The starting design is an 82-residue helical minibinder, set against an Archease domain-containing protein from Acidobacteriota.

Target: MAARDFEVLEHPADIGFRAFGDTLPELFARSAVAMLSIAGDPLAAEPRGEYPLHVESGDRDALMVDWLSEVLYWFDGKRIAFREFRVNEFCDTAIEAAGLGEPRTERHRSRLIVKAVTYHQLKIEQRDGLWTAEVYLDI

Starting design: SREELRAQAKNLLESFSTVAEMKNFFNLVFGLSPKYKALYEKAKEAFEKIEKEEGEEEEKLKILREAFFEDMVDFQERRARQ

Predicted structure:
């Protein structure tokens, strides 16, 4: 029977990034910078202030999504332009970090609107001592 | 509107202050996408060529912005339809 009114589709995110780190804390920090490089311009941010970031989740995959979602909220909602991140505490279920940056102004150009961080095809793995994350964004 | 999509493409391309910054963005956004494989390969070739040339950074950016403007309009159009 053909679908007449609608059908349920899987909608994979079209755009994602791959990030790298020698350790998981470094991977999480670099993933945040990658996402912000898509949404804005981290290099335009001066590291004038430190902004505390604390995220807890149920496992490593959830932690990545929640971590990036928190960073995105600071960028979009709290209007902070981050240059870089310093991770102070880390395990598979928690990250304690400082975002280094400043309040956004017109000098901090936007690039693409990131609507959400997704679980679609999320992959965090280590090969030959190198951690990688593949993360897809709803833009 | 078509005018809005072209403005978005222009604004995106003008947001890069260096060739390296534009290259990094293209790698991040298009590097995993089968949909944009042809664009990504075009971009890799263009960046490789321009990075070997002598000249002012701003002039290199102008060349790249012109080279990829229509591609970015197409990109913004596809995003708007999704």
């Amino acid at each position: 029977m053909a679908a007449r009114d609608f059908e349920v589709l899987e909608h994979p995110a079209d755009i994602g990034f791959r990030a790298f780190g020698d350790t998981l804390p470094e991977l999480f920090a670099r993933s945040a910078v990658a996402m912000l490089s898509i949404a804005g311009d981290p290099l335009a941010a001066e590291p004038r202030g430190e902004y505390p970031l604390h995220v807890e989740s149920g496992d490593r995959d959830a932690l990545m999504v929640d971590w990036l979602s928190e960073v995105l909220y600071w960028f979009d909602g709290k209007r902070i332009a981050f240059r870089e991140f310093r991770v102070n505490e880390f395990c598979d279920t928690a990250i304690e970090a400082a975002g280094l940056g400043e309040p956004r102004t017109e000098r901090h150009r936007s690039r693409l609107i990131v609507k959400a961080v997704t679980y679609h095809q999320l992959k965090i793995e280590q090969r030959d001592g190198l951690w990688t994350a593949e993360v897809y964004l709803d833009i | 509107s078509r005018e809005e999509l072209r403005a978005q493409a222009k604004n995106l391309l003008e947001s890069f202050s260096t060739v390296a910054e534009m290259k990094n963005f293209f790698n991040l956004v298009f590097g995993l996408s089968p949909k944009y494989k042809a664009l990504y390969e075009k971009a890799k070739e263009a960046f490789e060529k321009i990075e070997k040339e002598e000249g002012e950074e701003e002039e290199k950016l102008k060349i790249l912005r012109e080279a990829f403007f229509e591609d970015m309009v197409d990109f913004q159009e596809r995003r708007a339809r999704q």

The binder's second helix and the loop after it lay Phe25, Leu28, Val29 and Leu32 across a largely hydrophobic patch that includes the target's Ile15, Phe17, Ile38, Leu112 and Tyr136. To one side, the binder's Leu12, Ser15, Phe16 and Glu21 gather around the target's Arg111. Elsewhere, its Lys35 pairs with the target's Asp14, and its fourth helix reaches the target's Leu112 and Ile139. All structures and binding effects here are computed, so experiments might show something different.

How would S15D/G31P change the interaction with the target?

Prediction: It would strengthen it. At the end of the binder's first helix, Asp15 replaces serine's hydrogen bonds to the target's Arg111 with salt bridges to both Arg109 and Arg111. Pro31 makes no lasting contact, though proline can stiffen a loop. Either swap could be responsible, and both pass into the current lead.

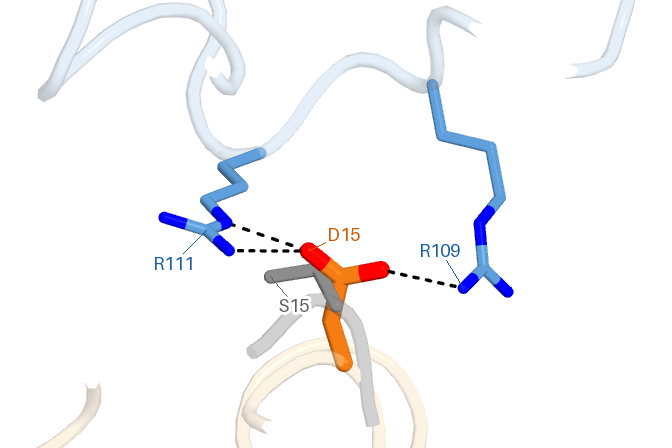
S15D beside the target's Arg109 and Arg111, with the old side chain gray, the new one orange and target residues blue. Each close-up shows one of several predicted models, with close polar atoms joined by dashes; the discussion ignores those that don't recur across predictions.

Does A20E/L28N reduce binding to the target?

Prediction: Yes, it reduces it sharply, leaving no reliable placement for the binder. Its Ala20 has no steady contact, whereas its Leu28 nestles among the target's Phe17, Ala34, Ser37 and Ile38. Putting a polar amide there is the likelier problem, although the pair cannot establish that.

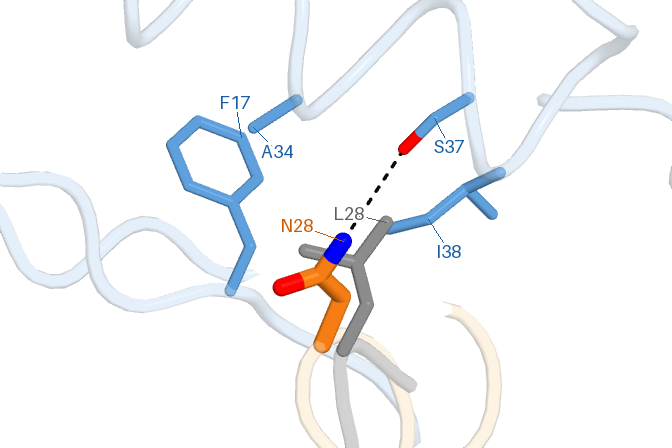
L28N with the target's Phe17, Ala34, Ser37 and Ile38.

Would E21Q/F30M be a gain or a loss for binding?

Prediction: A large loss, with no dependable bound structure. In the second helix, Glu21 sits near the target's like-charged Asp41 but forms a salt bridge with its Arg111. Glutamine would remove both repulsion and attraction, while Met30 replaces a ring touching the target's Ile15. Either change could do the damage.

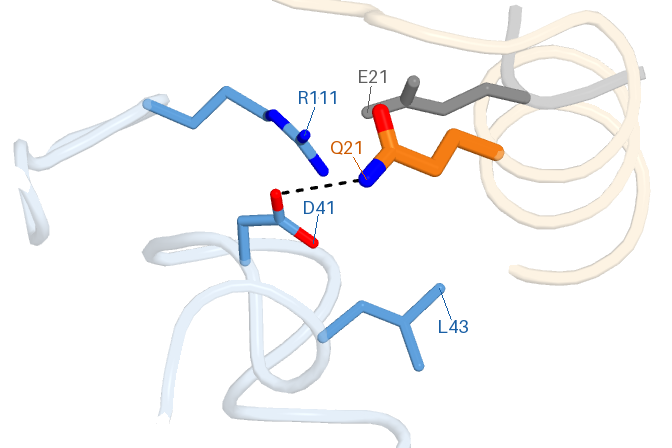
E21Q near the target's Asp41, Leu43 and Arg111.

Could you tell me whether F16M/Y36L improves this binder's affinity?

Prediction: No, affinity drops steeply, and how the variant docks is uncertain. In the binder's loops, Phe16 lies against the target's Arg111 and Tyr36 against its Ile15. Flat rings can cover an arginine or a hydrophobic side chain well, and at least one of these may be hard to replace.

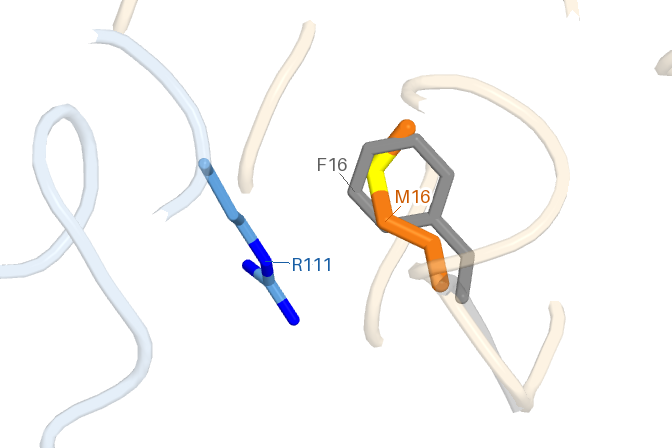
F16M beside the target's Arg111.

Would you expect D15S to help this binder engage the target?

Prediction: No, engagement seems unaffected. Ser15 trades the salt bridges for hydrogen bonds to the target's Arg109 and Arg111, and the binder's Glu14 adds a backbone bond to Arg109. Since undoing S15D costs nothing evident, Pro31 probably accounts for the earlier gain. The current lead keeps Asp15.

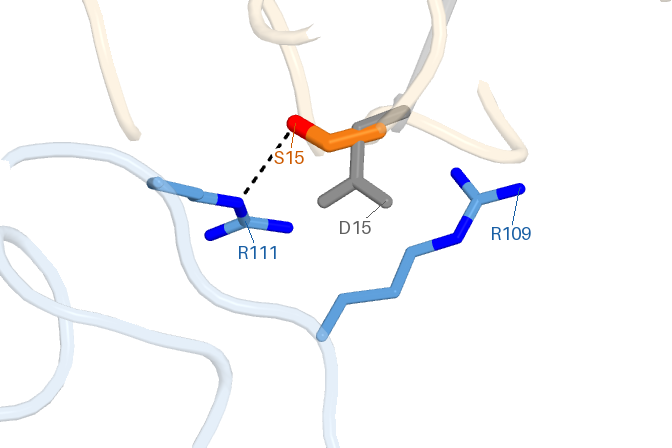
D15S with the target's Arg109 and Arg111.

Does the D15E/F30W variant show enhanced affinity over the current lead?

Prediction: No, diminished, and its placement is unresolved. Glu15 keeps the charge facing the target's two arginines but adds length, while Trp30 enlarges the ring next to the target's Ile15. Either might fit poorly despite its similar chemistry.

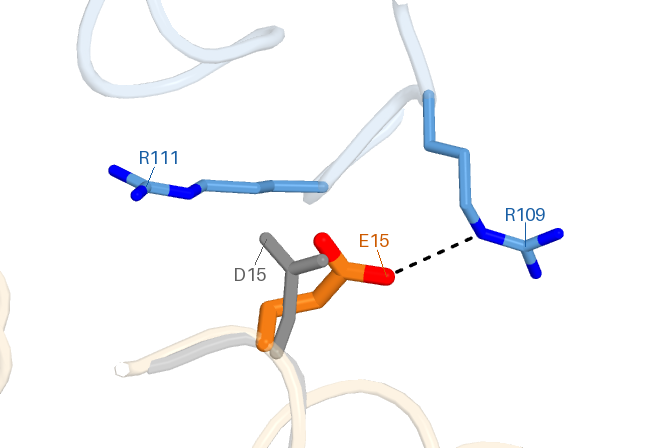
D15E with the target's Arg109 and Arg111.

How would F25L/F75V change the interaction with the target?

Prediction: It would weaken it greatly, and no trustworthy complex emerges. In the current lead, Phe25 touches the target's Ile38, Arg111 and Leu112, while Phe75, in the fourth helix, touches its Ile15, Leu112 and Ile139. Shrinking both plausibly leaves a gap around Leu112.

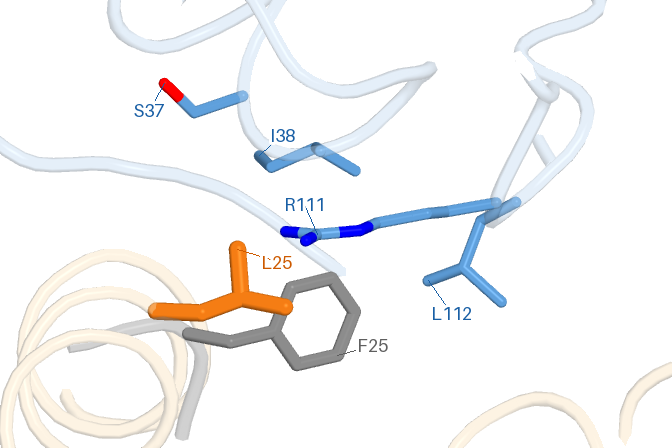
F25L among the target's Ser37, Ile38, Arg111 and Leu112.

Does L28N alone reduce binding to the target?

Prediction: Yes, it reduces it severely, again without a reliable docking position. This swap is therefore damaging even without A20E. Asparagine is near leucine in size, but its amide would probably give up water and find too few hydrogen-bond partners beside the target's Phe17, Ala34 and Ile38.

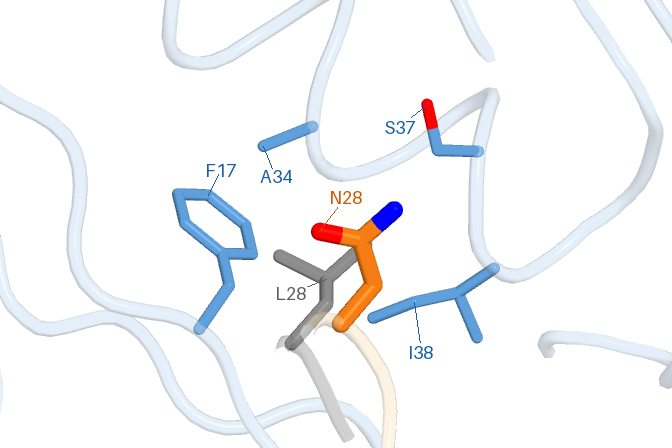
L28N facing the target's Phe17, Ala34, Ser37 and Ile38.

Would D15S/R78K be a gain or a loss for binding?

Prediction: Neither one. Ser15 hydrogen-bonds to the target's Arg111 in place of the salt bridges, and the binder's Glu14 picks up Arg109. In the fourth helix, Arg78 only grazes the target's Asp14 and Lys78 makes no steady contact, so there seems little to lose. Neither swap is kept.

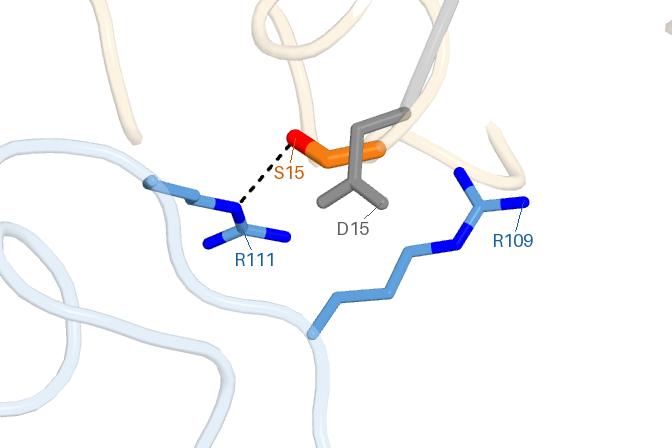
D15S near the target's Arg109 and Arg111.

Can you tell me whether V29L/K35N improves this binder's affinity?

Prediction: Yes, affinity improves. In the second helix, Leu29 keeps valine's contacts with the target's Ile15 and Ile38 and also reaches Leu112. In the following loop, Asn35 offers the target's Asp14 a hydrogen bond in place of a salt bridge. Fuller hydrophobic packing is an appealing explanation, but the swaps arrive together. Both join the current lead.

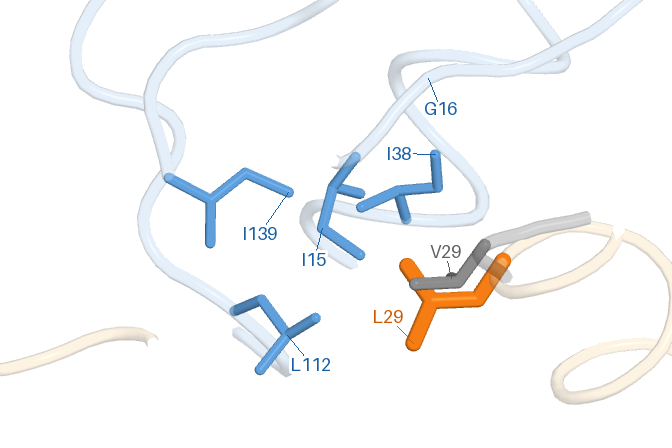
V29L among the target's Ile15, Ile38, Leu112 and Ile139.

With those swaps in place, would you expect D15S to help the binder engage the target?

Prediction: Yes, it should help. Ser15 gives up the salt bridges but rests against the target's Arg111, hydrogen-bonding through backbone and side chain. The binder's Glu14 bonds to the target's Arg109, and its Arg78 pairs with the target's Asp14. The contacts don't fully explain why a previously neutral swap now helps, though its surroundings may matter. Ser15 returns to the current lead.

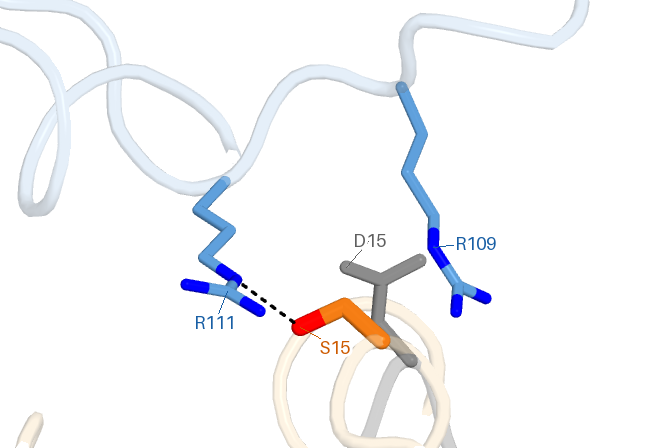
D15S next to the target's Arg109 and Arg111.

Does the F25L/N35R variant show enhanced affinity over the current lead?

Prediction: No, diminished. Leu25 still touches the target's Ile38 but falls short of Arg111 and Leu112. Arg35 forms a salt bridge with the target's Asp14, while the binder's Arg78 loses its own. The missing reach of the phenyl ring may be the main cost, though neither swap is isolated.

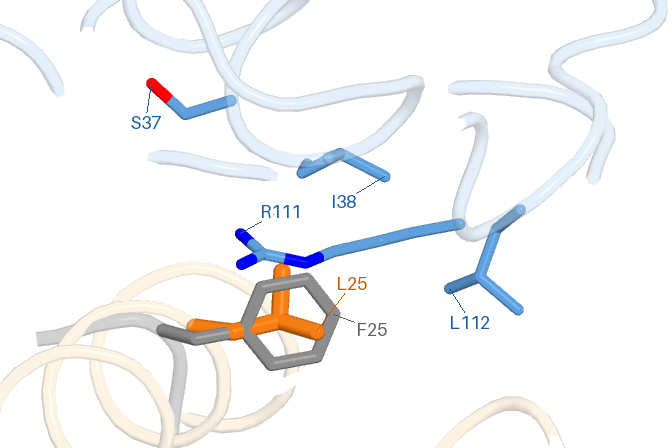
F25L with the target's Ser37, Ile38, Arg111 and Leu112.

How would F25T/N35L change the interaction with the target?

Prediction: It would weaken it considerably. Thr25 merely brushes the target's Ser37 and Arg111, and Leu35 lies against its Asp14 without a hydrogen bond. The binder's Ser15 also loosens from Arg111. Each swap seems mismatched, with a small polar residue facing a hydrophobic surface and a hydrocarbon facing a charge.

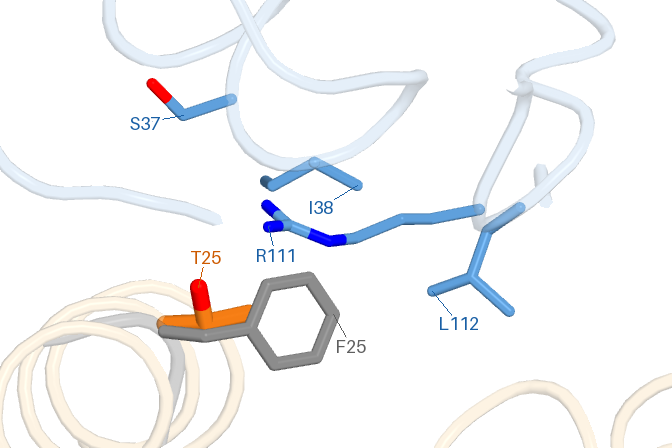
F25T with the target's Ser37, Ile38, Arg111 and Leu112.

Does L29V reduce binding to the target?

Prediction: Yes, it reduces it heavily. Val29 keeps the target's Ile15 and Ile38 but misses Leu112, and the binder's Ser15 loses part of its hold on the target's Arg111. This single reversal suggests that leucine's extra reach contributed to the gain from V29L/K35N.

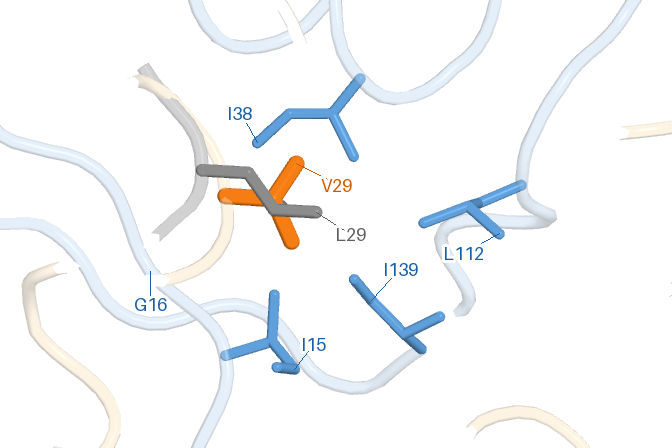
L29V among the target's Ile15, Ile38, Leu112 and Ile139.

Would R79Q be a gain or a loss for binding?

Prediction: A gain. In the fourth helix, Arg79 forms a salt bridge with the target's Asp14 and touches its Ile139. Gln79 simply hydrogen-bonds to Asp14, and the binder's Arg78 loses its bridge too. These contacts don't explain the improvement, although a neutral amide may be easier to accommodate than another arginine. Gln79 enters the current lead.

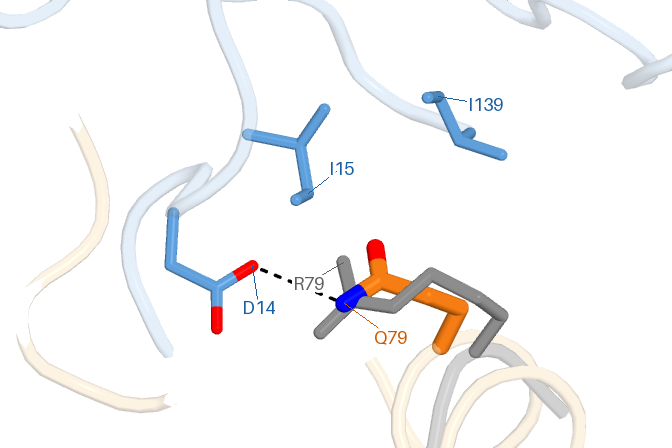
R79Q near the target's Asp14, Ile15 and Ile139.

Could you tell me whether L32G/S33Q improves this binder's affinity?

Prediction: No, affinity falls a long way, and the binder's position becomes unclear. Its loop residue Leu32 covers the target's Gly16, Phe17, Glu134 and Tyr136, while Ser33 hydrogen-bonds to the backbone of the target's Asp14. Glycine would strip away that cover and glutamine may be too long for the bond, so both are suspects.

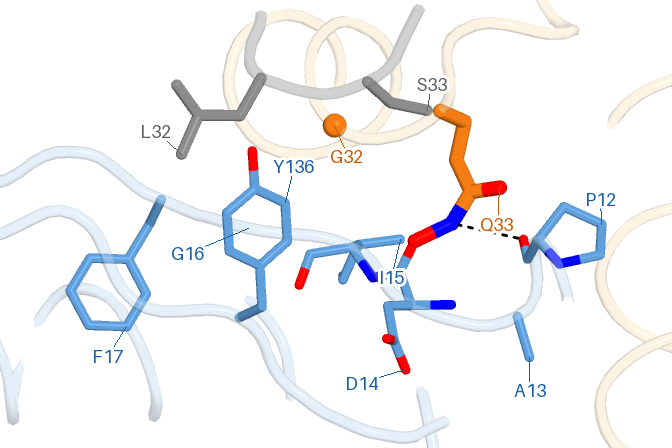
L32G/S33Q beside the target's Asp14, Gly16, Phe17 and Tyr136.

With Gln79 present, would you expect L29V to help the binder engage the target?

Prediction: No, it should hinder engagement, though less drastically than before. Val29 again misses the target's Leu112, and a new contact between Gln79 and the target's Ile139 apparently cannot make up for it.

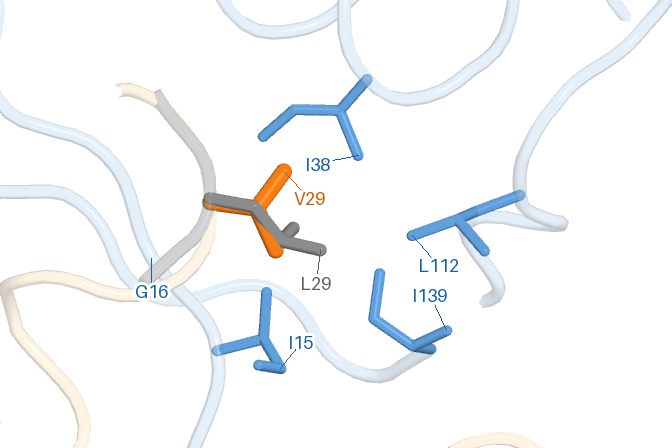
L29V with the target's Ile15, Ile38, Leu112 and Ile139.

Does the L28N/F69Q variant show enhanced affinity over the current lead?

Prediction: No, greatly diminished, with no convincing bound arrangement. Phe69, in the fourth helix, has no steady target contact, though it could support the fold. Removing Leu28 from beside the target's Phe17 and Ile38 is probably enough, given that swap's earlier showing alone.

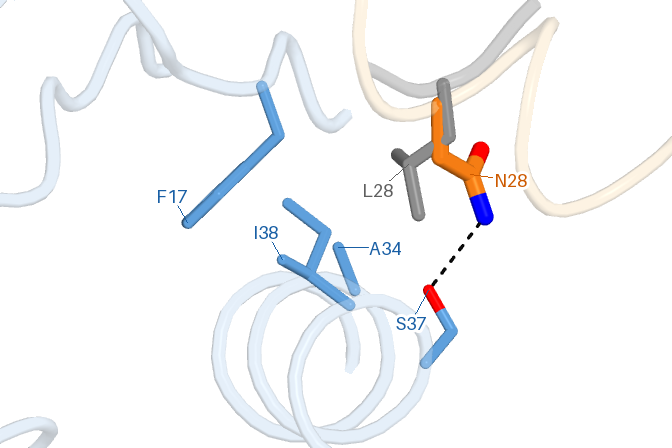
L28N beside the target's Phe17, Ala34, Ser37 and Ile38.

How would L32Q/F75L change the interaction with the target?

Prediction: It would weaken it badly, leaving the docking in doubt. Gln32 makes a hydrophobic contact with the target's Phe17 and Tyr136 polar, while Leu75 shrinks the ring that meets its Ile15 and Leu112. Both plausibly erode packing, in unknown shares.

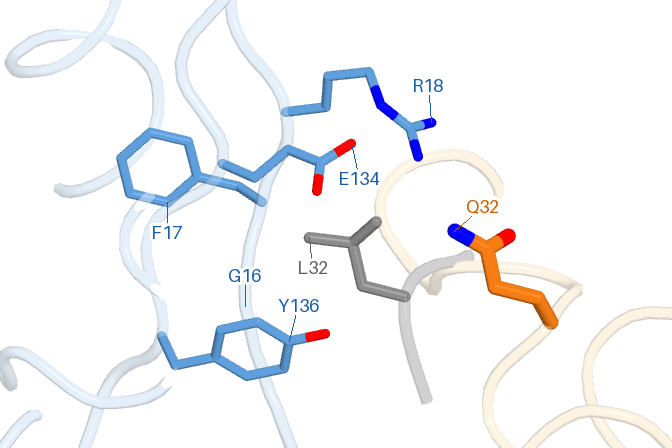
L32Q, laid onto the earlier design's pose, with the target's Gly16, Phe17, Arg18, Glu134 and Tyr136.

The best design overall carries V29L/G31P/K35N/R79Q, with Ser15 restored. It is predicted to bind far better than the starting design, through a confidently modelled interface.

Final design: SREELRAQAKNLLESFSTVAEMKNFFNLLFPLSPNYKALYEKAKEAFEKIEKEEGEEEEKLKILREAFFEDMVDFQERQARQ

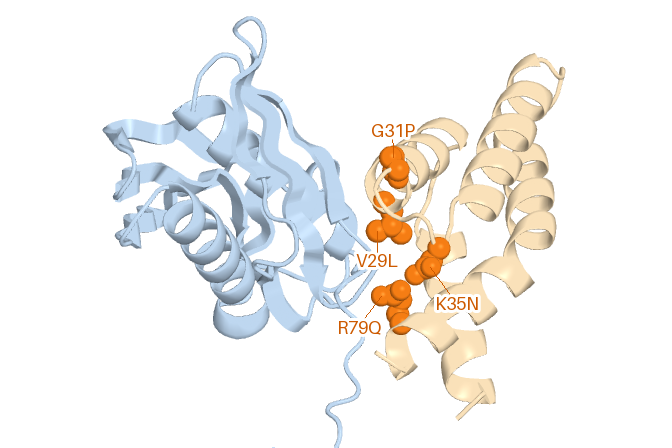
The final complex, with the target pale blue, the binder pale orange and side chains that differ from the start as orange spheres.

For this target, the predictions favor a well-filled hydrophobic center. The clearest evidence is for binder Leu28, against the target's Phe17, Ala34 and Ile38, and for Leu29, long enough to span its Ile15, Ile38 and Leu112. They also favor keeping Leu32 and the rings at binder positions 16, 25, 30, 36 and 75, although those are only changed in pairs. Pro31 seems useful without touching the target, perhaps by shaping the loop.

Around the edge, the predictions favor small or neutral hydrogen-bonding residues: Ser15 at the target's Arg111, and Ser33, Asn35 and Gln79 at its Asp14, with only Ser15 and Gln79 tested singly. The binder's Glu21 keeps its salt bridge to Arg111 and may be worth preserving. What the predictions argue against is shrinking the central side chains, making them polar, or assuming that another salt bridge will outperform a well-placed hydrogen bond.